# Tuning a minibinder against CoA pyrophosphatase

The target is CoA pyrophosphatase from Desulfonema ishimotonii, and the sequence used here may cover just one domain.

Target sequence: MITLPGFPMTRWPHWSHWQRHHPAAARRLSLFFATGLREGFEEMRLNPFGVKLIGPLPPERLRIFRRVIYPLVGWVSRQKHFHPNREVDRVVYIPLKSLLEPAHYACYRVQYDARIRRKLNRASQDFPCFRYEAGAESEVLWGATFRIVMTFLEIAFGFRPPPPDTLPVISGKLRGGYLGGRGDSGK

The site is broad, spanning helices, strands and loops, and mixes hydrophobic patches with charged side chains. A 67-residue minibinder meets it with a helix, two strands and their adjoining loops.

Starting binder: MSVTAPENEEDFKDFKELAKDLAKILREERKKQLEGKKDPKIYLDPEKRQLIIYRSKGKIFIFLQES

Here is the predicted structure of the unmutated complex.
Amino acid sequence: MITLPGFPMTRWPHWSHWQRHHPAAARRLSLFFATGLREGFEEMRLNPFGVKLIGPLPPERLRIFRRVIYPLVGWVSRQKHFHPNREVDRVVYIPLKSLLEPAHYACYRVQYDARIRRKLNRASQDFPCFRYEAGAESEVLWGATFRIVMTFLEIAFGFRPPPPDTLPVISGKLRGGYLGGRGDSGK
Amino acid sequence: MSVTAPENEEDFKDFKELAKDLAKILREERKKQLEGKKDPKIYLDPEKRQLIIYRSKGKIFIFLQES
């Protein structure tokens, strides 16, 4: 793939550092990155030569599925438009300035139905999230996506969202499974 | 971007170490940028950057891009 020998991986900002200090892990990192680039090309026509690897974020276990998410941060310098296929929900563009504004953070309070409420002895669950309004729809980052983005923002900018118990509460529903997605305001 | 794969303890451990190392690198780069030093390898200007977030079934891609 595009991260194989002969590709200019030495132009990636930190590649020489990984190669020098963690050579076996660097090779595995490049293989995971190549997988991500291949999937990005297939699903949204991401140009693999237009992406530089910045590096990995901490992996996250999905215990229920016995799988691991390996987040990778890439830098897309020139490609501004993508062509998602039918398997892509949508492509969202969120300014970093907006992500660093505490006022965009909230908790979505999702009510359990009566059976789950009795089983868990809880009426609802709060999901910390980031809300961004782009045109007619709002984008809600929650779940694993929210955690991954927050980790990146902490590392890159020292940013932490306000504590969850201080956030405004929005009653509603969340869609998109474990990766997060859209949110609907409740009644 | 992310890659989802079956559990592998060696991979998990290796990527945790690489991620800790990236955190150190990015914090030093940010420090240099705040001190006004020239020629950082990555310039993370919140006013000029955006995340591209793409969701597909079981996958997420997150990229930095000039806005």

All structures and binding effects below are inferred by computation, not observed in experiments. Each variant is built on, and compared with, the best design so far, called the template. Swaps always refer to binder residues.

## F12E

F12, in the binder's helix, rests against the target's P59, R61 and V68. Briefly, what does F12E do to binding?

Result: No effect is predicted, so the starting design remains the template. E12 forms a salt bridge with target R61 and touches V68 and Y70, while binder E9 loses its own bridge to R61. The new charge pair may simply replace existing interactions.

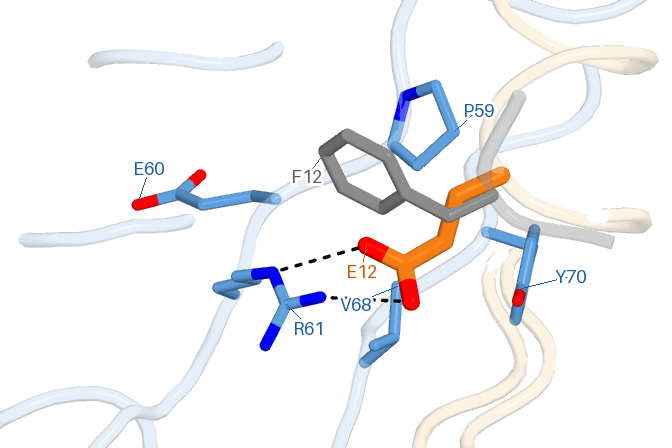
F12E near target P59, R61, V68 and Y70, with the old side chain gray, the new one orange and target residues blue. Dashes in these pictures mark polar contacts in a single prediction; the text goes by what most predictions agree on, which may be fewer bonds.

## Q50N

Q50, in the binder's first strand, lies against target Y93. Will Q50N let the binder engage the target more strongly?

Result: No, about as strongly in the prediction, and the swap is dropped. The shorter amide touches target I94 instead, while binder Q65 picks up Y93. This looks like an even exchange.

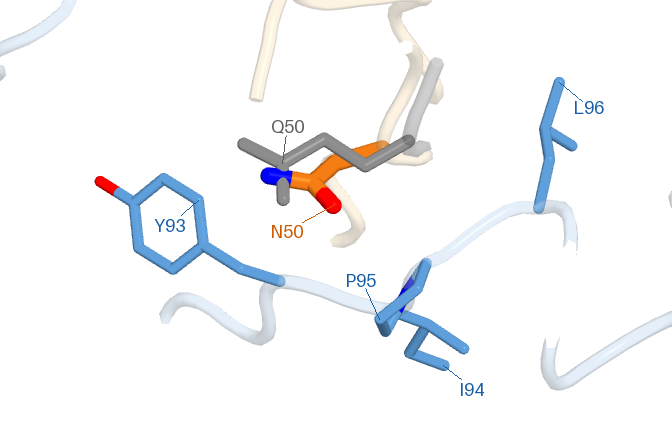
Q50N beside target Y93, I94, P95 and L96.

## D14E

The binder's helical D14 touches target A25. How would you characterise the binding outcome of D14E?

Result: Predicted binding is unchanged, and D14 stays. Glutamate keeps the negative charge and the contact with target A25, but its extra methylene finds no new partner.

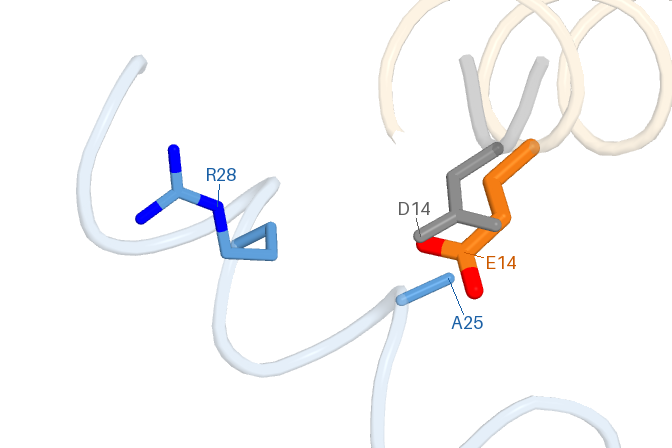
D14E with target A25 and R28.

## F12Y+A19S

In the binder's helix, F12 meets target P59, R61 and V68, and A19 meets target L57 and P58. Could you tell me whether F12Y+A19S makes this a weaker binder?

Result: Not weaker, just equivalent as modelled, and neither swap is kept. Each adds a hydroxyl and retains the same neighbours. Neither hydroxyl gains a hydrogen bond to the target, which may be why so little changes.

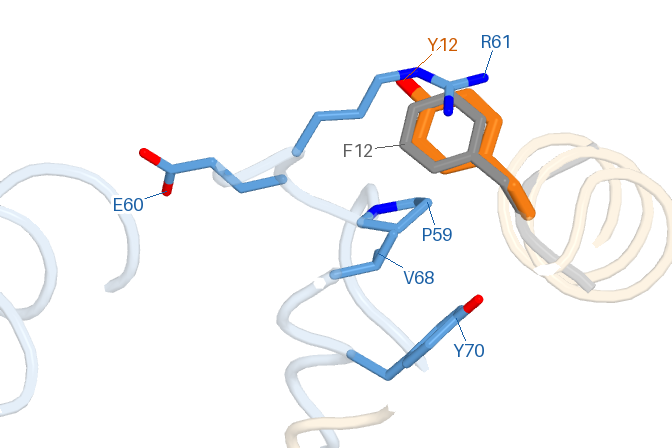
F12Y among target P59, R61, V68 and Y70.

## A5K

A5, in the binder's N-terminal loop, touches target Y70 and makes a backbone hydrogen bond with target V68. In short, what does A5K mean for binding?

Result: No computed effect, so the template stands. Lysine preserves both interactions, as backbone bonding need not depend on the side chain, and also reaches target F32. Binder V3 and E7 lose contacts nearby, possibly offsetting that addition.

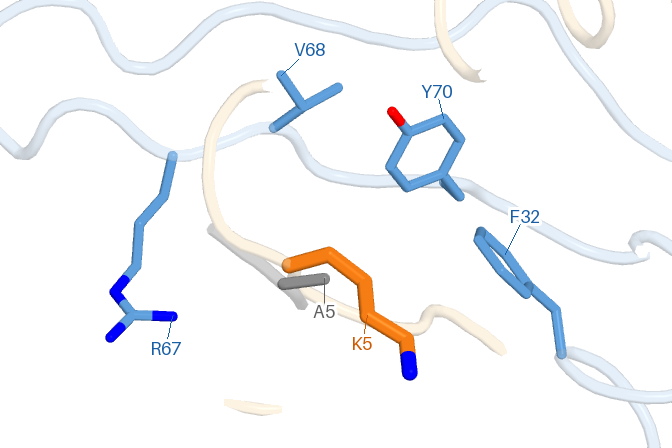
A5K near target F32, R67, V68 and Y70.

## D11N

D11, in the binder's helix, forms a salt bridge with target R28 and touches target Y70. Will D11N give a stronger hold on the target?

Result: No, the expected hold is about as strong, and D11 remains. Asparagine hydrogen-bonds to target R28 and still meets Y70. A neutral partner for this arginine seems to serve as well as a charged one.

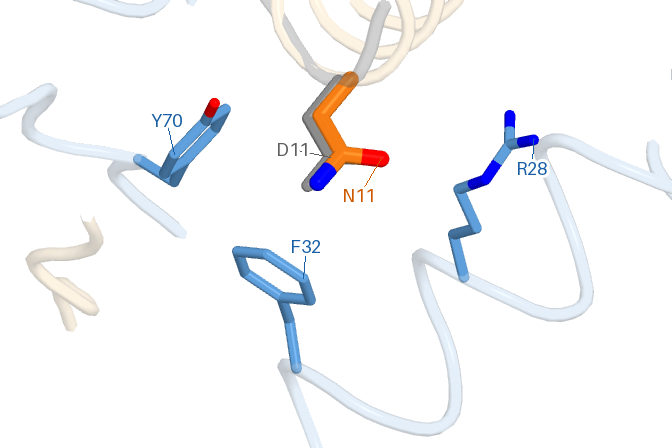
D11N with target R28, F32 and Y70.

## F15M+R49K

The binder's helical F15 nestles among target R28, L29, F32, P59 and Y70. Its R49, in the first strand, touches target L96 and hydrogen-bonds to it backbone to backbone. How would you describe the binding outcome of F15M+R49K?

Result: Binding is unchanged in the model, and both swaps are set aside. M15 reaches the same target residues, suggesting that a flexible hydrophobic chain can stand in for the ring. K49 retains the positive charge and the L96 interactions, and adds contact with target W75.

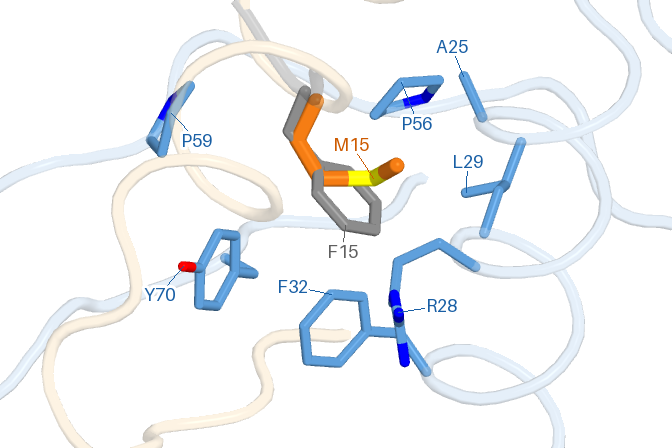
F15M among target R28, L29, F32, P59 and Y70.

## F63S

F63, in the binder's second strand, contacts a hydrophobic patch of target M44, L46, V51, G74 and V76. I wonder, does F63S make this a weaker binder?

Result: Not weaker, just equivalent by prediction, so the template keeps F63. Serine only grazes target G74 and V76, while binder I52 gains contact with V76. Losing so much hydrophobic surface would usually be costly, and the contacts do not fully explain the tolerance.

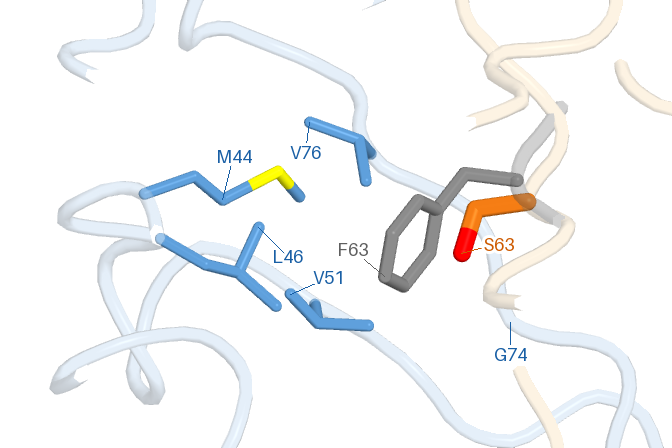
F63S facing target M44, L46, V51, G74 and V76.

## A5E+E7Q

Binder A5 touches target Y70 and bonds to the backbone of V68. Binder E7, at the start of the helix, lies against target R66 and R67 and forms a salt bridge with R66. Briefly, how does A5E+E7Q affect binding?

Result: No effect is expected, and the pair is not carried forward. E5 keeps alanine's interactions and reaches target F32, as lysine does, so that contact appears indifferent to charge. Q7 still touches target R66 but gives up the salt bridge and R67. The swaps may each matter little, or may cancel.

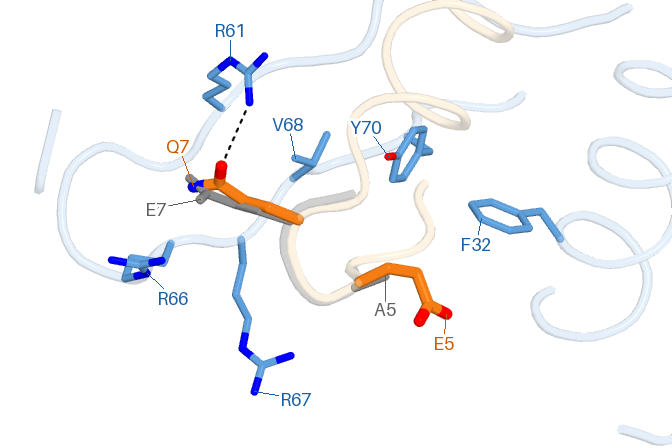
A5E+E7Q near target F32, R66, R67, V68 and Y70.

## F63L

The binder's F63 ring covers target M44, L46, V51, G74 and V76. Will F63L let the binder grip more strongly?

Result: No, the modelled grip is about as strong, and the template is unaltered. Leucine retains target L46, G74 and V76 but loses M44 and V51. Together with serine, it suggests that filling this patch is not decisive in this template.

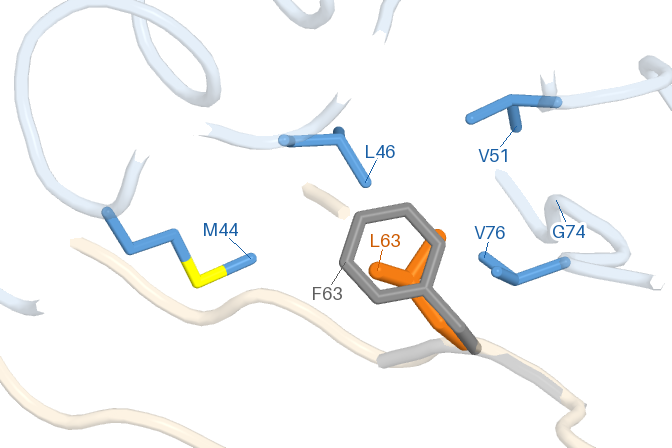
F63L facing target M44, L46, V51, G74 and V76.

## E47Y+I52L

E47, in a binder loop, only brushes target K97. I52, in the first strand, sits against target F82 and Y93. How would you characterise binding after E47Y+I52L?

Result: Unchanged, according to the prediction, and neither swap is adopted. Y47 leans on target K97, and L52 adds target M44 and V91 to its neighbours. The contacts do not show why this wider coverage earns nothing.

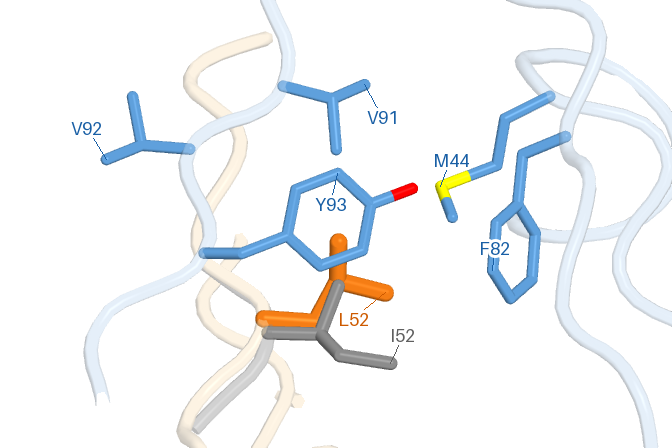
I52L with target M44, F82, V91 and Y93.

## R49Q

R49, in the binder's first strand, touches target L96 and shares a backbone hydrogen bond with it. Might you tell me whether R49Q makes this a weaker binder?

Result: Not weaker; it is predicted to be stronger, in fact, and becomes the template. Q49 preserves the L96 interactions and adds target W75. Binder E66 also reaches W75, and binder P46 gains contact with target K97.

The W75 contact at position 49 is probably not the whole reason, because lysine makes it too, without a predicted gain in F15M+R49K. Arginine and lysine are both positive, so a neutral amide may sit more comfortably beside hydrophobic W75 and L96, with the target's positive K97 next in the chain.

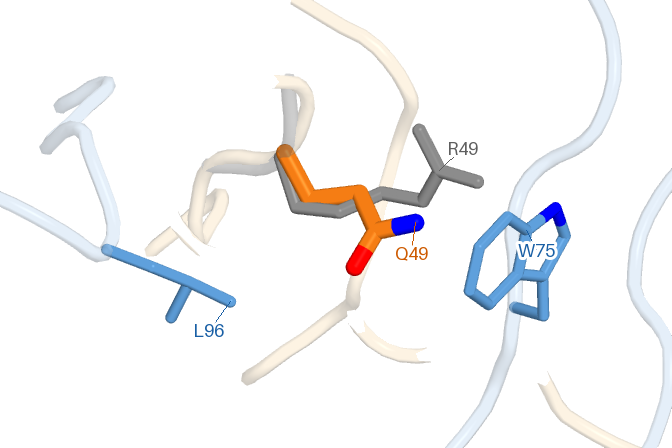
R49Q beside target W75 and L96.

## G58N+K59I

G58, in the turn between the binder's strands, hydrogen-bonds through its backbone to target Y178. K59 begins the second strand, touching target E39 and forming a salt bridge with target E43. In brief, what does G58N+K59I do to binding?

Result: It improves predicted binding, and both swaps join R49Q in the template. The interface rearranges: N58 makes a backbone hydrogen bond with target Y70, and I59 settles against target F32 and L72. Binder M1 gives up its contacts with target F33, G36 and L72.

The second strand now pairs with the target's backbone at Y70 and L72, positions previously held by the binder's N-terminus. Isoleucine favors strands and suits this hydrophobic surface, while asparagine is common in turns, so together they plausibly support the longer pairing. Neither is tested alone, so the credit belongs to the pair.

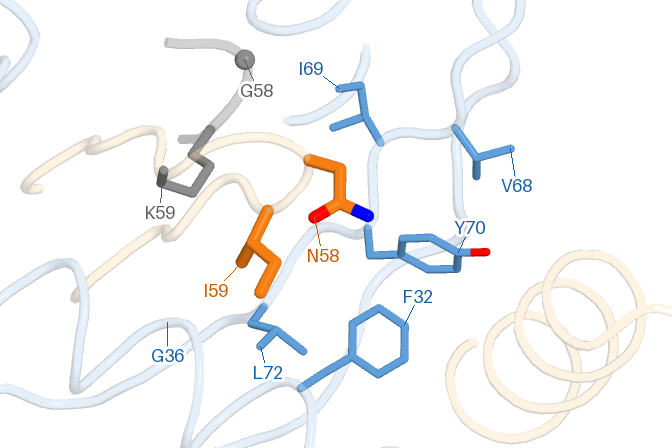
G58N+K59I near target F32, V68, I69, Y70 and L72, with the old binder laid onto the new pose.

## N8Y

N8, early in the binder's helix, makes only glancing contact with target Y70. Will N8Y let the binder engage more strongly?

Result: No, about as strongly by computation, so N8 stays. Tyrosine also just skims target Y70. The position seems too peripheral for a larger side chain to help.

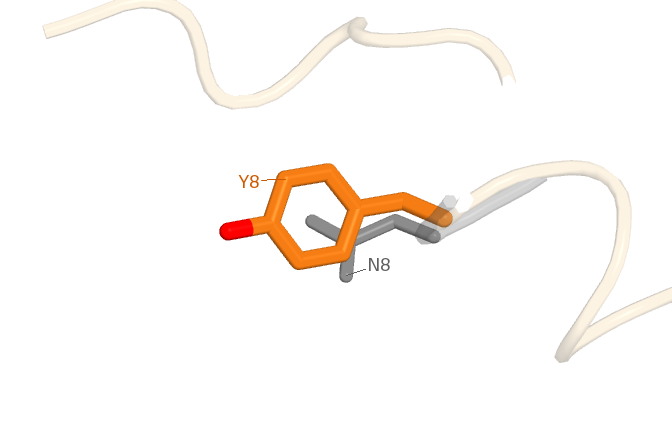
N8Y, with no target residue close enough to be drawn.

## F12E+A19G

In the current template's helix, F12 rests on target P59, R61 and V68, and A19 on target L57 and P58. How would you characterise the binding outcome of F12E+A19G?

Result: Predicted binding is unchanged, and the template is retained. E12 keeps target P59 and V68 and again takes over the R61 salt bridge from binder E9. G19 has only faint contact with target P56, L57 and P58, suggesting that alanine's methyl group contributes little.

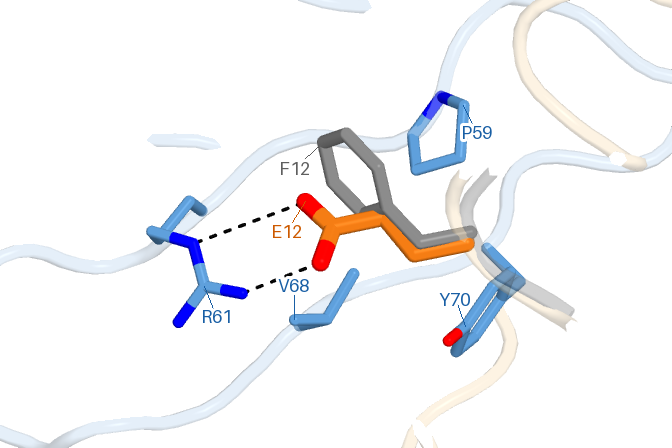
F12E with target P59, R61, V68 and Y70.

## What the target wants

The best design carries R49Q+G58N+K59I. Its predicted binding is far better than the starting design's, and its interface is modelled with confidence.

Final binder: MSVTAPENEEDFKDFKELAKDLAKILREERKKQLEGKKDPKIYLDPEKQQLIIYRSKNIIFIFLQES

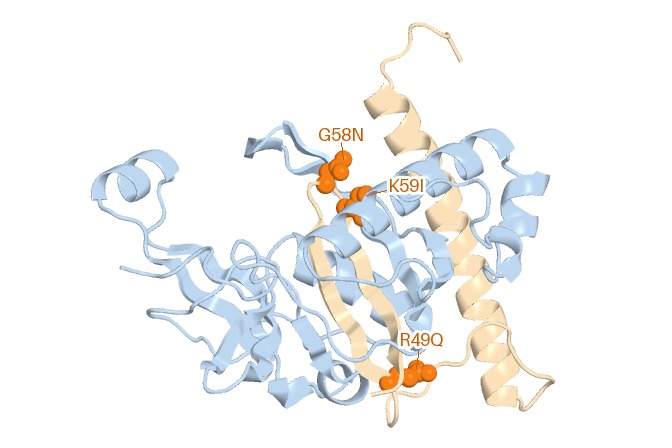
The final complex, with the target pale blue, the binder pale orange and the side chains that differ from the start as orange spheres.

The predictions favor extensive backbone pairing supported by hydrophobic side chains. Binder Q49, L51 and I53 pair with target L96, I94 and V92, while binder N58, I60, I62 and L64 pair along target Y70 to V76. The preferred side chains are a neutral amide at 49 and, as a pair, a turn-friendly asparagine at 58 with a hydrophobic isoleucine at 59.

On the binder's helix, F15, L18 and L22 provide hydrophobic cover for target W18, L29, F32 and P56. Methionine appears acceptable at 15, while 18 and 22 are untested. Binder positions 12 and 19 tolerate varied chemistry, as do 11, 14 and 63 in the starting template.

No variant is predicted to bind worse than its template, so the cautions concern missed gains. The predictions argue against keeping a positive charge at binder position 49 or the glycine and lysine pair at 58 and 59. They also give no reason to add bulk at the periphery or a salt bridge that merely displaces another.